# An antibody against a DUF1844 protein, one replacement after another

Let us begin with a threonine. It sat on a helix of our target, a DUF1844 domain-containing protein from Actinomycetota, and the starting antibody gathered its first heavy-chain loop around it, combining hydrogen bonding with nonpolar packing.

The target sequence: MSGTSSDEARDIAEVPAVEVINTVAVHLLSAAAVKCGLADDPESQLDLDEARKLINALAGLVTASAPELGDHHARALRDGLRTVQLAFREASHFPDEPGKGPGEKWTGPVN

The starting antibody variable domains: VH: EVQLVESGGDLVKPGGSLKLSCAASRFTLWLFRVSWVRQTPDKRLEWVATIRAVEEKTYYPDSVKGRFTISRDNAKNTLYLQMSSLRSEDTAMYYCARSRGTYMDYWGQGTSVTVSS VL: DVVMTQTPLSLPVSLGDQASISCRSSQSLLTKKGINLLHWYLQKPGQSPKVLMYKASNRFSGVSDRFSGSGSGTDFTLKISRVEAEDLGVYFCSQSLKQPITFGAGTKLELK

Modelled complex:
Amino acid sequence: MSGTSSDEARDIAEVPAVEVINTVAVHLLSAAAVKCGLADDPESQLDLDEARKLINALAGLVTASAPELGDHHARALRDGLRTVQLAFREASHFPDEPGKGPGEKWTGPVN
Amino acid sequence: EVQLVESGGDLVKPGGSLKLSCAASRFTLWLFRVSWVRQTPDKRLEWVATIRAVEEKTYYPDSVKGRFTISRDNAKNTLYLQMSSLRSEDTAMYYCARSRGTYMDYWGQGTSVTVSS
Amino acid sequence: DVVMTQTPLSLPVSLGDQASISCRSSQSLLTKKGINLLHWYLQKPGQSPKVLMYKASNRFSGVSDRFSGSGSGTDFTLKISRVEAEDLGVYFCSQSLKQPITFGAGTKLELK
Repeated sequence: MSGTSSDEARDIAEVPAVEVINTVAVHLLSAAAVKCGLADDPESQLDLDEARKLINALAGLVTASAPELGDHHARALRDGLRTVQLAFREASHFPDEPGKGPGEKWTGPVN
Repeated sequence: EVQLVESGGDLVKPGGSLKLSCAASRFTLWLFRVSWVRQTPDKRLEWVATIRAVEEKTYYPDSVKGRFTISRDNAKNTLYLQMSSLRSEDTAMYYCARSRGTYMDYWGQGTSVTVSS
Repeated sequence: DVVMTQTPLSLPVSLGDQASISCRSSQSLLTKKGINLLHWYLQKPGQSPKVLMYKASNRFSGVSDRFSGSGSGTDFTLKISRVEAEDLGVYFCSQSLKQPITFGAGTKLELK
């Protein structure tokens, strides 16, 4: 009664594109939050250079895929993106000017 | 702007159970470490549960370990505290609090729990 | 557990006074990177606690520069240069270095 590894391979082959996109976006959110110092060990995990890359990638992904994701998924991802953009700004010693922060070329200034 | 709203506090008898909720708005809850902190009638603050940012790992002090369970529903953006085997010393105002790394930057208004026969 | 001891427990003041609140911990709160994991919260009457200061000396966003924090290791002080009515309430110190996270018993800042 074993075969769990072959079942997982088939599952990914049948996963809808919307679900794949959402999973990738959630991973980007998770990594960005850690690099913004929101997790359990902020002193060793804070890395705003890495956070900027992840937030830029997330913003581009969400913007490009929002029409395909549907309202429910797109709203949740935009809320998460705003959350990490604000967390990034709050962690910055010299915050970017409005419109110049990570992802803001896609979202506009974050308030 | 960030908002946390607790609910579900009640009067219960010793040995009883109660589930508290904390609805978060204007931020994505699972991206933060979030905790329950209670204020006893003598006004002292006591930490009672934490759920880790991103992962669902949980932590409790010895005073509630095995009786309380913190959880969250990411789709509802809501934190929970399931309390069981309640004792009179669990009587308190229960707050949910968001952590910014090592300190709690936003607290809700609290929900009152009274354990009395 | 790390014990947090606040003095005084009650601090009567007149508006315009300088106020000083002490917090001592049973263990050092200084990390290897030179950061003190000591935080201050203010609970105004009828409200929940709100963060005032973090990592001993950093003011939270929107907190008046009349507040200053100092100290290191086991001995910390919060000072208010000129007390205003909005400052009245209970001040708690807290440590986040070791679980369980612990709080002082509070210092009530009140009018004479």

Computation, rather than measurement, supplied every structure and every verdict on whether binding rose, fell or held steady. Numbering ran sequentially along each chain, and I will label antibody residues heavy or light.

That threonine was target T83. The site also took in a helical face around target L29 and S30, a loop carrying target D40, and the acidic target residues E43 and E90. Each trial was built on and compared with the reference, meaning the best design so far.

## The heavy loops against the helices

Trial 1 replaced a leucine, L to S at heavy position 31, and was predicted to be strongly deleterious. Heavy L31, in CDR-H1, had rested against target L29, A33 and T83, spanning the helices. The variant could not be placed reliably, but a small polar serine plausibly left that space unfilled.

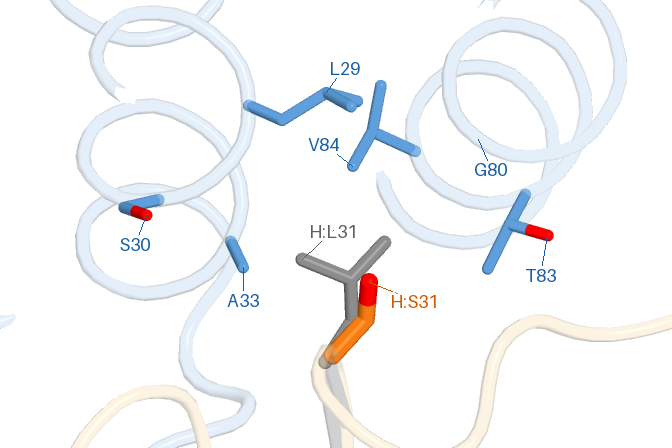
L to S at heavy position 31 is overlaid on the reference pose near target L29, A33 and T83, with the old side chain gray, the new one orange and target residues blue. Throughout, dashed lines are the polar contacts of just the one model drawn; only those that persist from model to model count as bonds in the text.

In trial 2, A to Y at heavy position 53 was predicted to be deleterious. This CDR-H2 alanine had lain against target A39. No dependable arrangement emerged for the tyrosine, so crowding by its much larger ring was only a likely explanation.

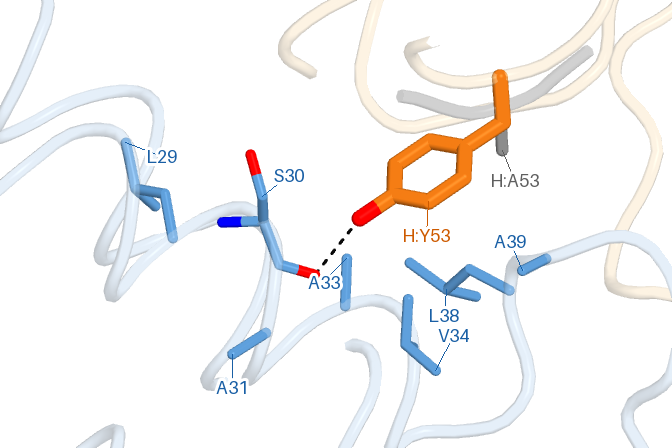
A to Y at heavy position 53 is shown with target V34, L38 and A39.

Next door, trial 3 made the replacement V to I at heavy position 54, and the prediction was strongly deleterious. The valine had touched target S30, while the isoleucine's position remained uncertain. The contacts did not explain so large a penalty for one extra carbon.

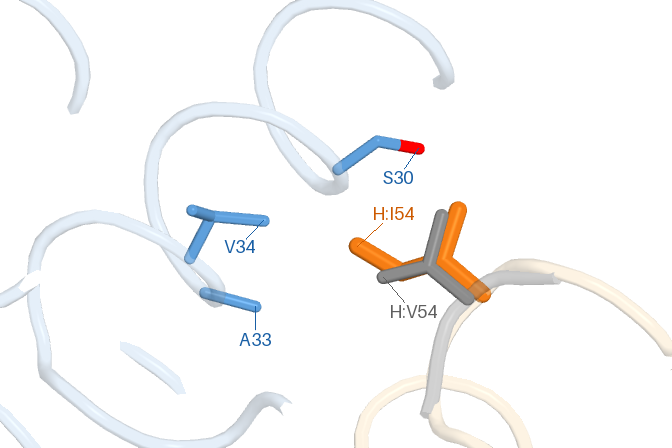
V to I at heavy position 54 is overlaid on the reference pose beside target S30, A33 and V34.

Trial 4, W to Y at heavy position 30, was also predicted to be strongly deleterious. The tryptophan had covered target V26, L29 and S30, and the variant found no trustworthy placement. Both residues are aromatic, but tyrosine's smaller ring may have been a poor substitute for the broad indole on this largely nonpolar patch.

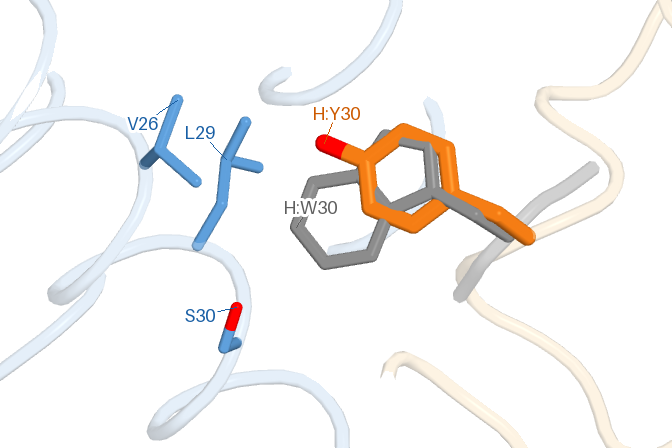
W to Y at heavy position 30 appears with target V26, L29 and S30.

Trial 5 combined R to Y at heavy position 26 with T to G at heavy position 28, a pair predicted to be strongly deleterious. The backbone of heavy R26 had hydrogen-bonded to target R82. Heavy T28 had bonded to the backbone of target G80, and met target T83 through packing and a bond from its own backbone. Glycine removed the side chain involved, but with an uncertain structure and simultaneous replacements, neither could be blamed alone.

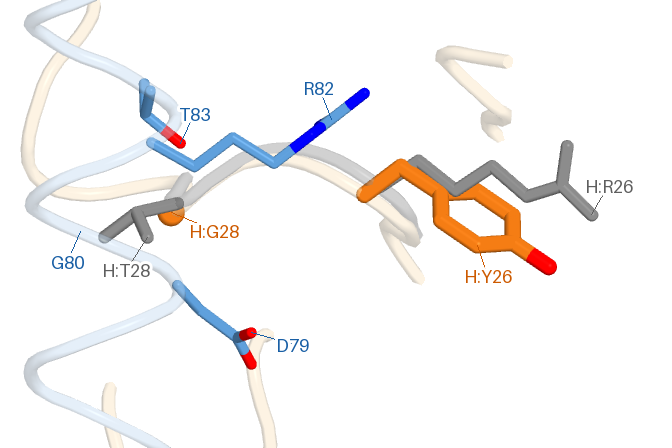
R to Y at heavy position 26 and T to G at heavy position 28 are overlaid on the reference pose near target G80, R82 and T83.

## The acidic residues and the threonine

For trial 6, the replacement was D to N at heavy position 105, and it was predicted to be beneficial. The CDR-H3 aspartate had held its negative charge near target E90, whereas the asparagine only grazed that residue. Keeping the shape while dropping the charge probably relieved repulsion. Nearby, heavy R100 gave up packing against target E90, gaining a hydrogen bond to the backbone of target C36 and contact with target L38. This design became the reference.

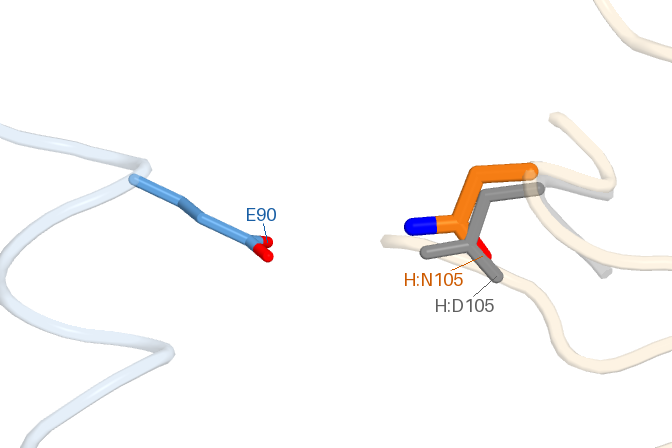
D to N at heavy position 105 is shown beside target E90.

A deleterious effect was predicted for trial 7, F to Y at heavy position 27. The CDR-H1 phenylalanine had scarcely reached target T83, and the tyrosine settled against it. Notice that closer contact did not make a better design. The added hydroxyl may have been awkward to accommodate, though the contacts revealed no cause.

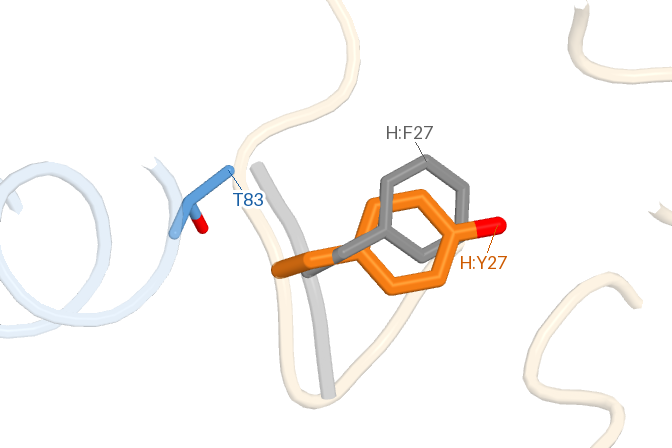
F to Y at heavy position 27 is shown beside target T83.

Trial 8 brought R to K at heavy position 52 and T to V at heavy position 102, which together were predicted to be beneficial. In CDR-H2, the lysine preserved the arginine's packing and salt bridge with target D40. In CDR-H3, the threonine had lacked a consistent partner, but the valine met target P42, a natural match for a nonpolar side chain. Heavy W30 also picked up contact with target S30. Although the valine offered a tempting explanation, neither replacement was tested alone. Both were carried forward.

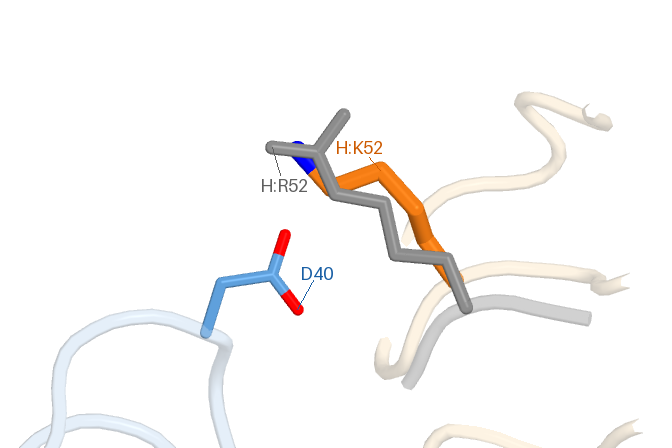
R to K at heavy position 52 appears with target D40.

Trial 9 was T to S at heavy position 28, with a deleterious prediction. Serine retained the hydrogen bonds to target G80 and T83, still lay against the latter, and added a bond to the backbone of target D79. However, heavy W30 lost contact with target S30. Perhaps threonine's methyl group had helped to hold the loop in position.

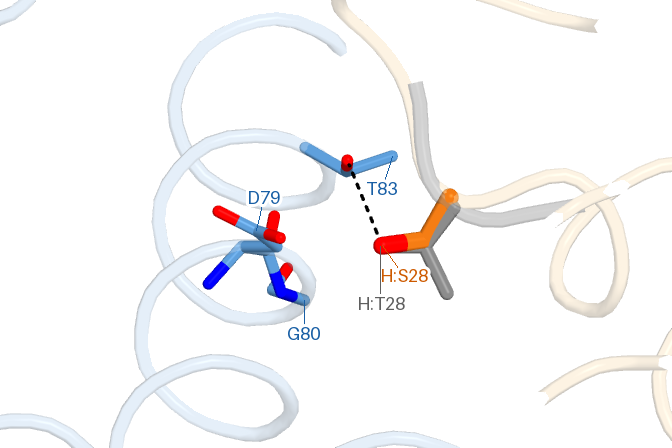
T to S at heavy position 28 is shown with target D79, G80 and T83.

On the other chain, K to N at light position 33 was predicted to be neutral in trial 10. The CDR-L1 lysine had only brushed target E43 and S44, while the asparagine hydrogen-bonded to target E43. Heavy R100 gained contact with target A87, and heavy R26 no longer held its charge near target R82. An exposed hydrogen bond often just replaces one to water, which might explain the lack of net benefit. The reference kept its lysine.

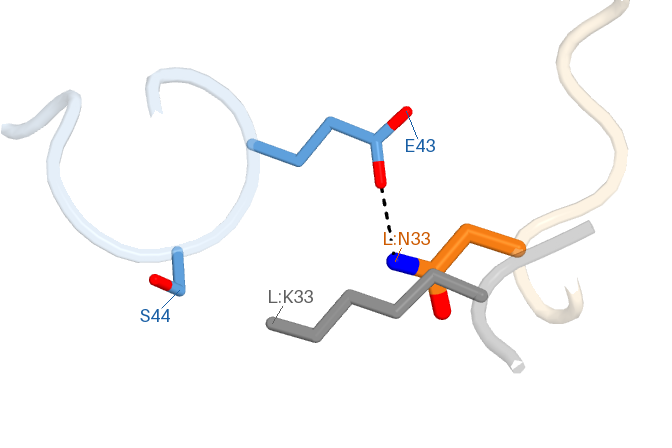
K to N at light position 33 appears with target E43 and S44.

## The helical faces and the adjoining loop

Trial 11 introduced V to H at heavy position 54 and was predicted to be deleterious. Histidine maintained the valine's contact with target S30 and added a hydrogen bond to it. I would infer that a rigid polar ring suited the neighboring target A33 and V34 too poorly for that bond to compensate.

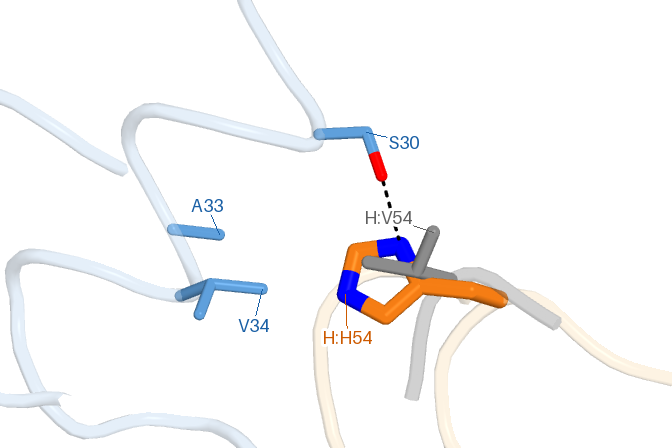
V to H at heavy position 54 is shown with target S30, A33 and V34.

With L to V at heavy position 31, trial 12 likewise drew a deleterious prediction. In the reference, the leucine reached target L29, A33, G80 and T83, but valine touched only target L29 and A33. It stayed hydrophobic, yet appeared too short to span the helices, consistent with the earlier result for serine.

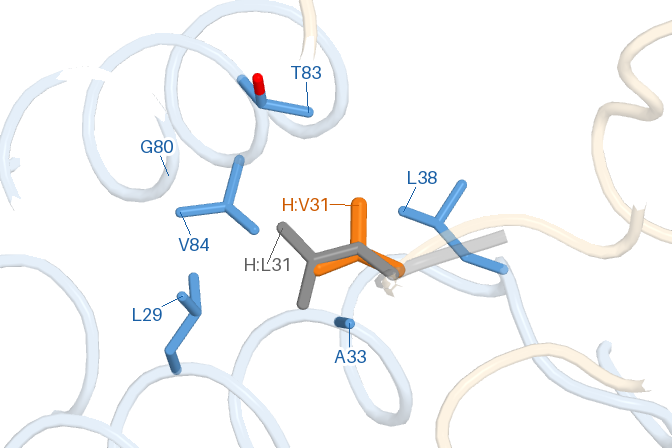
L to V at heavy position 31 appears among target L29, A33, G80 and T83.

In trial 13, T to K at heavy position 28 was predicted to be strongly deleterious. The threonine had fitted closely against target G80 and T83, and the lysine variant gave no reliable structure of the complex. A long, charged side chain presumably could not reproduce the short-range hydrogen bonding of a hydroxyl.

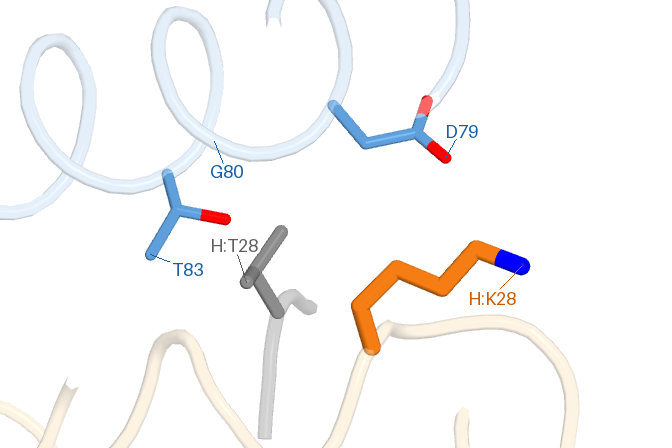
T to K at heavy position 28 is shown with target D79, G80 and T83.

Trial 14 introduced V to M at heavy position 54 and was predicted to be beneficial. Where valine had met only target S30, methionine extended across target S30, A33, V34 and A39. Meanwhile, heavy W30 lost contact with target S30, and heavy L31 with target A33. A flexible, unbranched chain could apparently follow this surface in a way that branched isoleucine and the histidine ring could not. The methionine joined the reference.

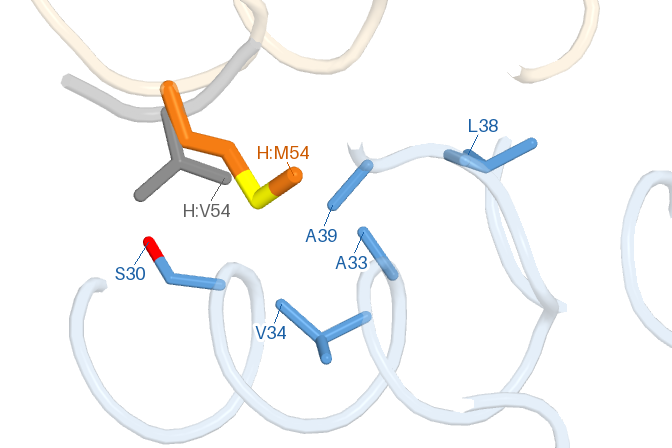
V to M at heavy position 54 appears with target S30, A33, V34 and A39.

Trial 15 paired L to M at heavy position 31 with G to I at heavy position 101, and the predicted effect was strongly deleterious. Methionine kept the leucine's contacts with target L29 and T83 and added target G80. The CDR-H3 glycine had skimmed target G37, L38, A39 and P42, whereas isoleucine pressed against target G37.

Elsewhere, heavy K52 lost its salt bridge to target D40, and target E43 lost both its packing with light I35 and its salt bridge with light K55. Bulk in place of glycine may have pushed this region away, although the pairing left the cause unresolved.

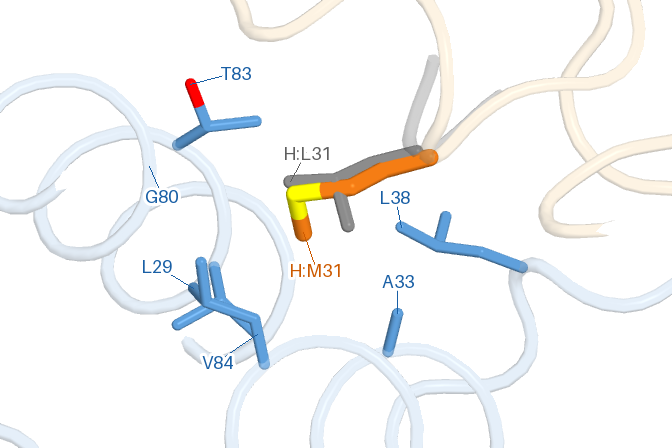
L to M at heavy position 31 is shown with target L29, G80 and T83.

R to Y at heavy position 98, in trial 16, was predicted to be strongly deleterious. The arginine, at the base of CDR-H3, had made marginal contact with target E90, and the tyrosine had no persistent target partner. So small a contact change did not explain the outcome. The arginine may have supported the loop or supplied useful positive charge.

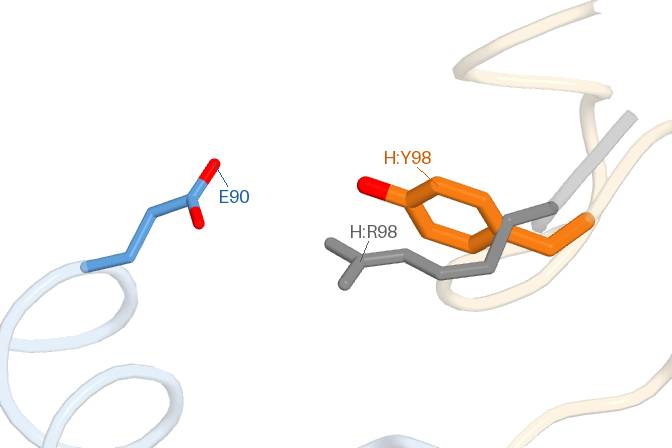
R to Y at heavy position 98 appears with target E90.

## The interface as a whole

The best design came from trial 14 and was predicted to be far better than the start. Its replacements were all in the heavy chain: R to K at position 52, V to M at position 54, T to V at position 102 and D to N at position 105.

Its sequence: VH: EVQLVESGGDLVKPGGSLKLSCAASRFTLWLFRVSWVRQTPDKRLEWVATIKAMEEKTYYPDSVKGRFTISRDNAKNTLYLQMSSLRSEDTAMYYCARSRGVYMNYWGQGTSVTVSS VL: DVVMTQTPLSLPVSLGDQASISCRSSQSLLTKKGINLLHWYLQKPGQSPKVLMYKASNRFSGVSDRFSGSGSGTDFTLKISRVEAEDLGVYFCSQSLKQPITFGAGTKLELK

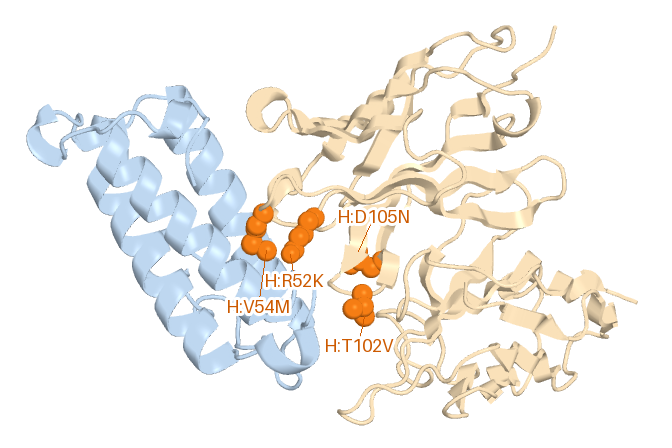
The whole final complex is shown with the target pale blue, the antibody pale orange and the side chains that differ from the start as orange spheres.

So what did this target want? Against its helices, the predictions favored threonine at heavy 28 to hydrogen-bond with target G80 and T83, a broad tryptophan at heavy 30, and a leucine at heavy 31 long enough to reach across. They preferred flexible, nonpolar methionine at heavy 54, beside a small alanine at heavy 53. Heavy F32 also lay against target L38 and T83, though it was never varied.

Around the acidic residues, the favored design offered positive charge: heavy R33 and K52 for target D40, light K55 for target E43, and heavy R100 for target E90. It also had an uncharged amide at heavy 105 and a valine at heavy 102 against target P42.

The predictions argued against negative charge near target E90, shrinking heavy 30 or 31, replacing heavy T28, and putting tyrosine at heavy 27, 53 or 98. They disfavored isoleucine and histidine at heavy 54 and, less certainly, bulk at heavy 101. An extra hydrogen bond was not enough by itself to improve predicted binding, and fitting the local shape and charge appeared to matter more.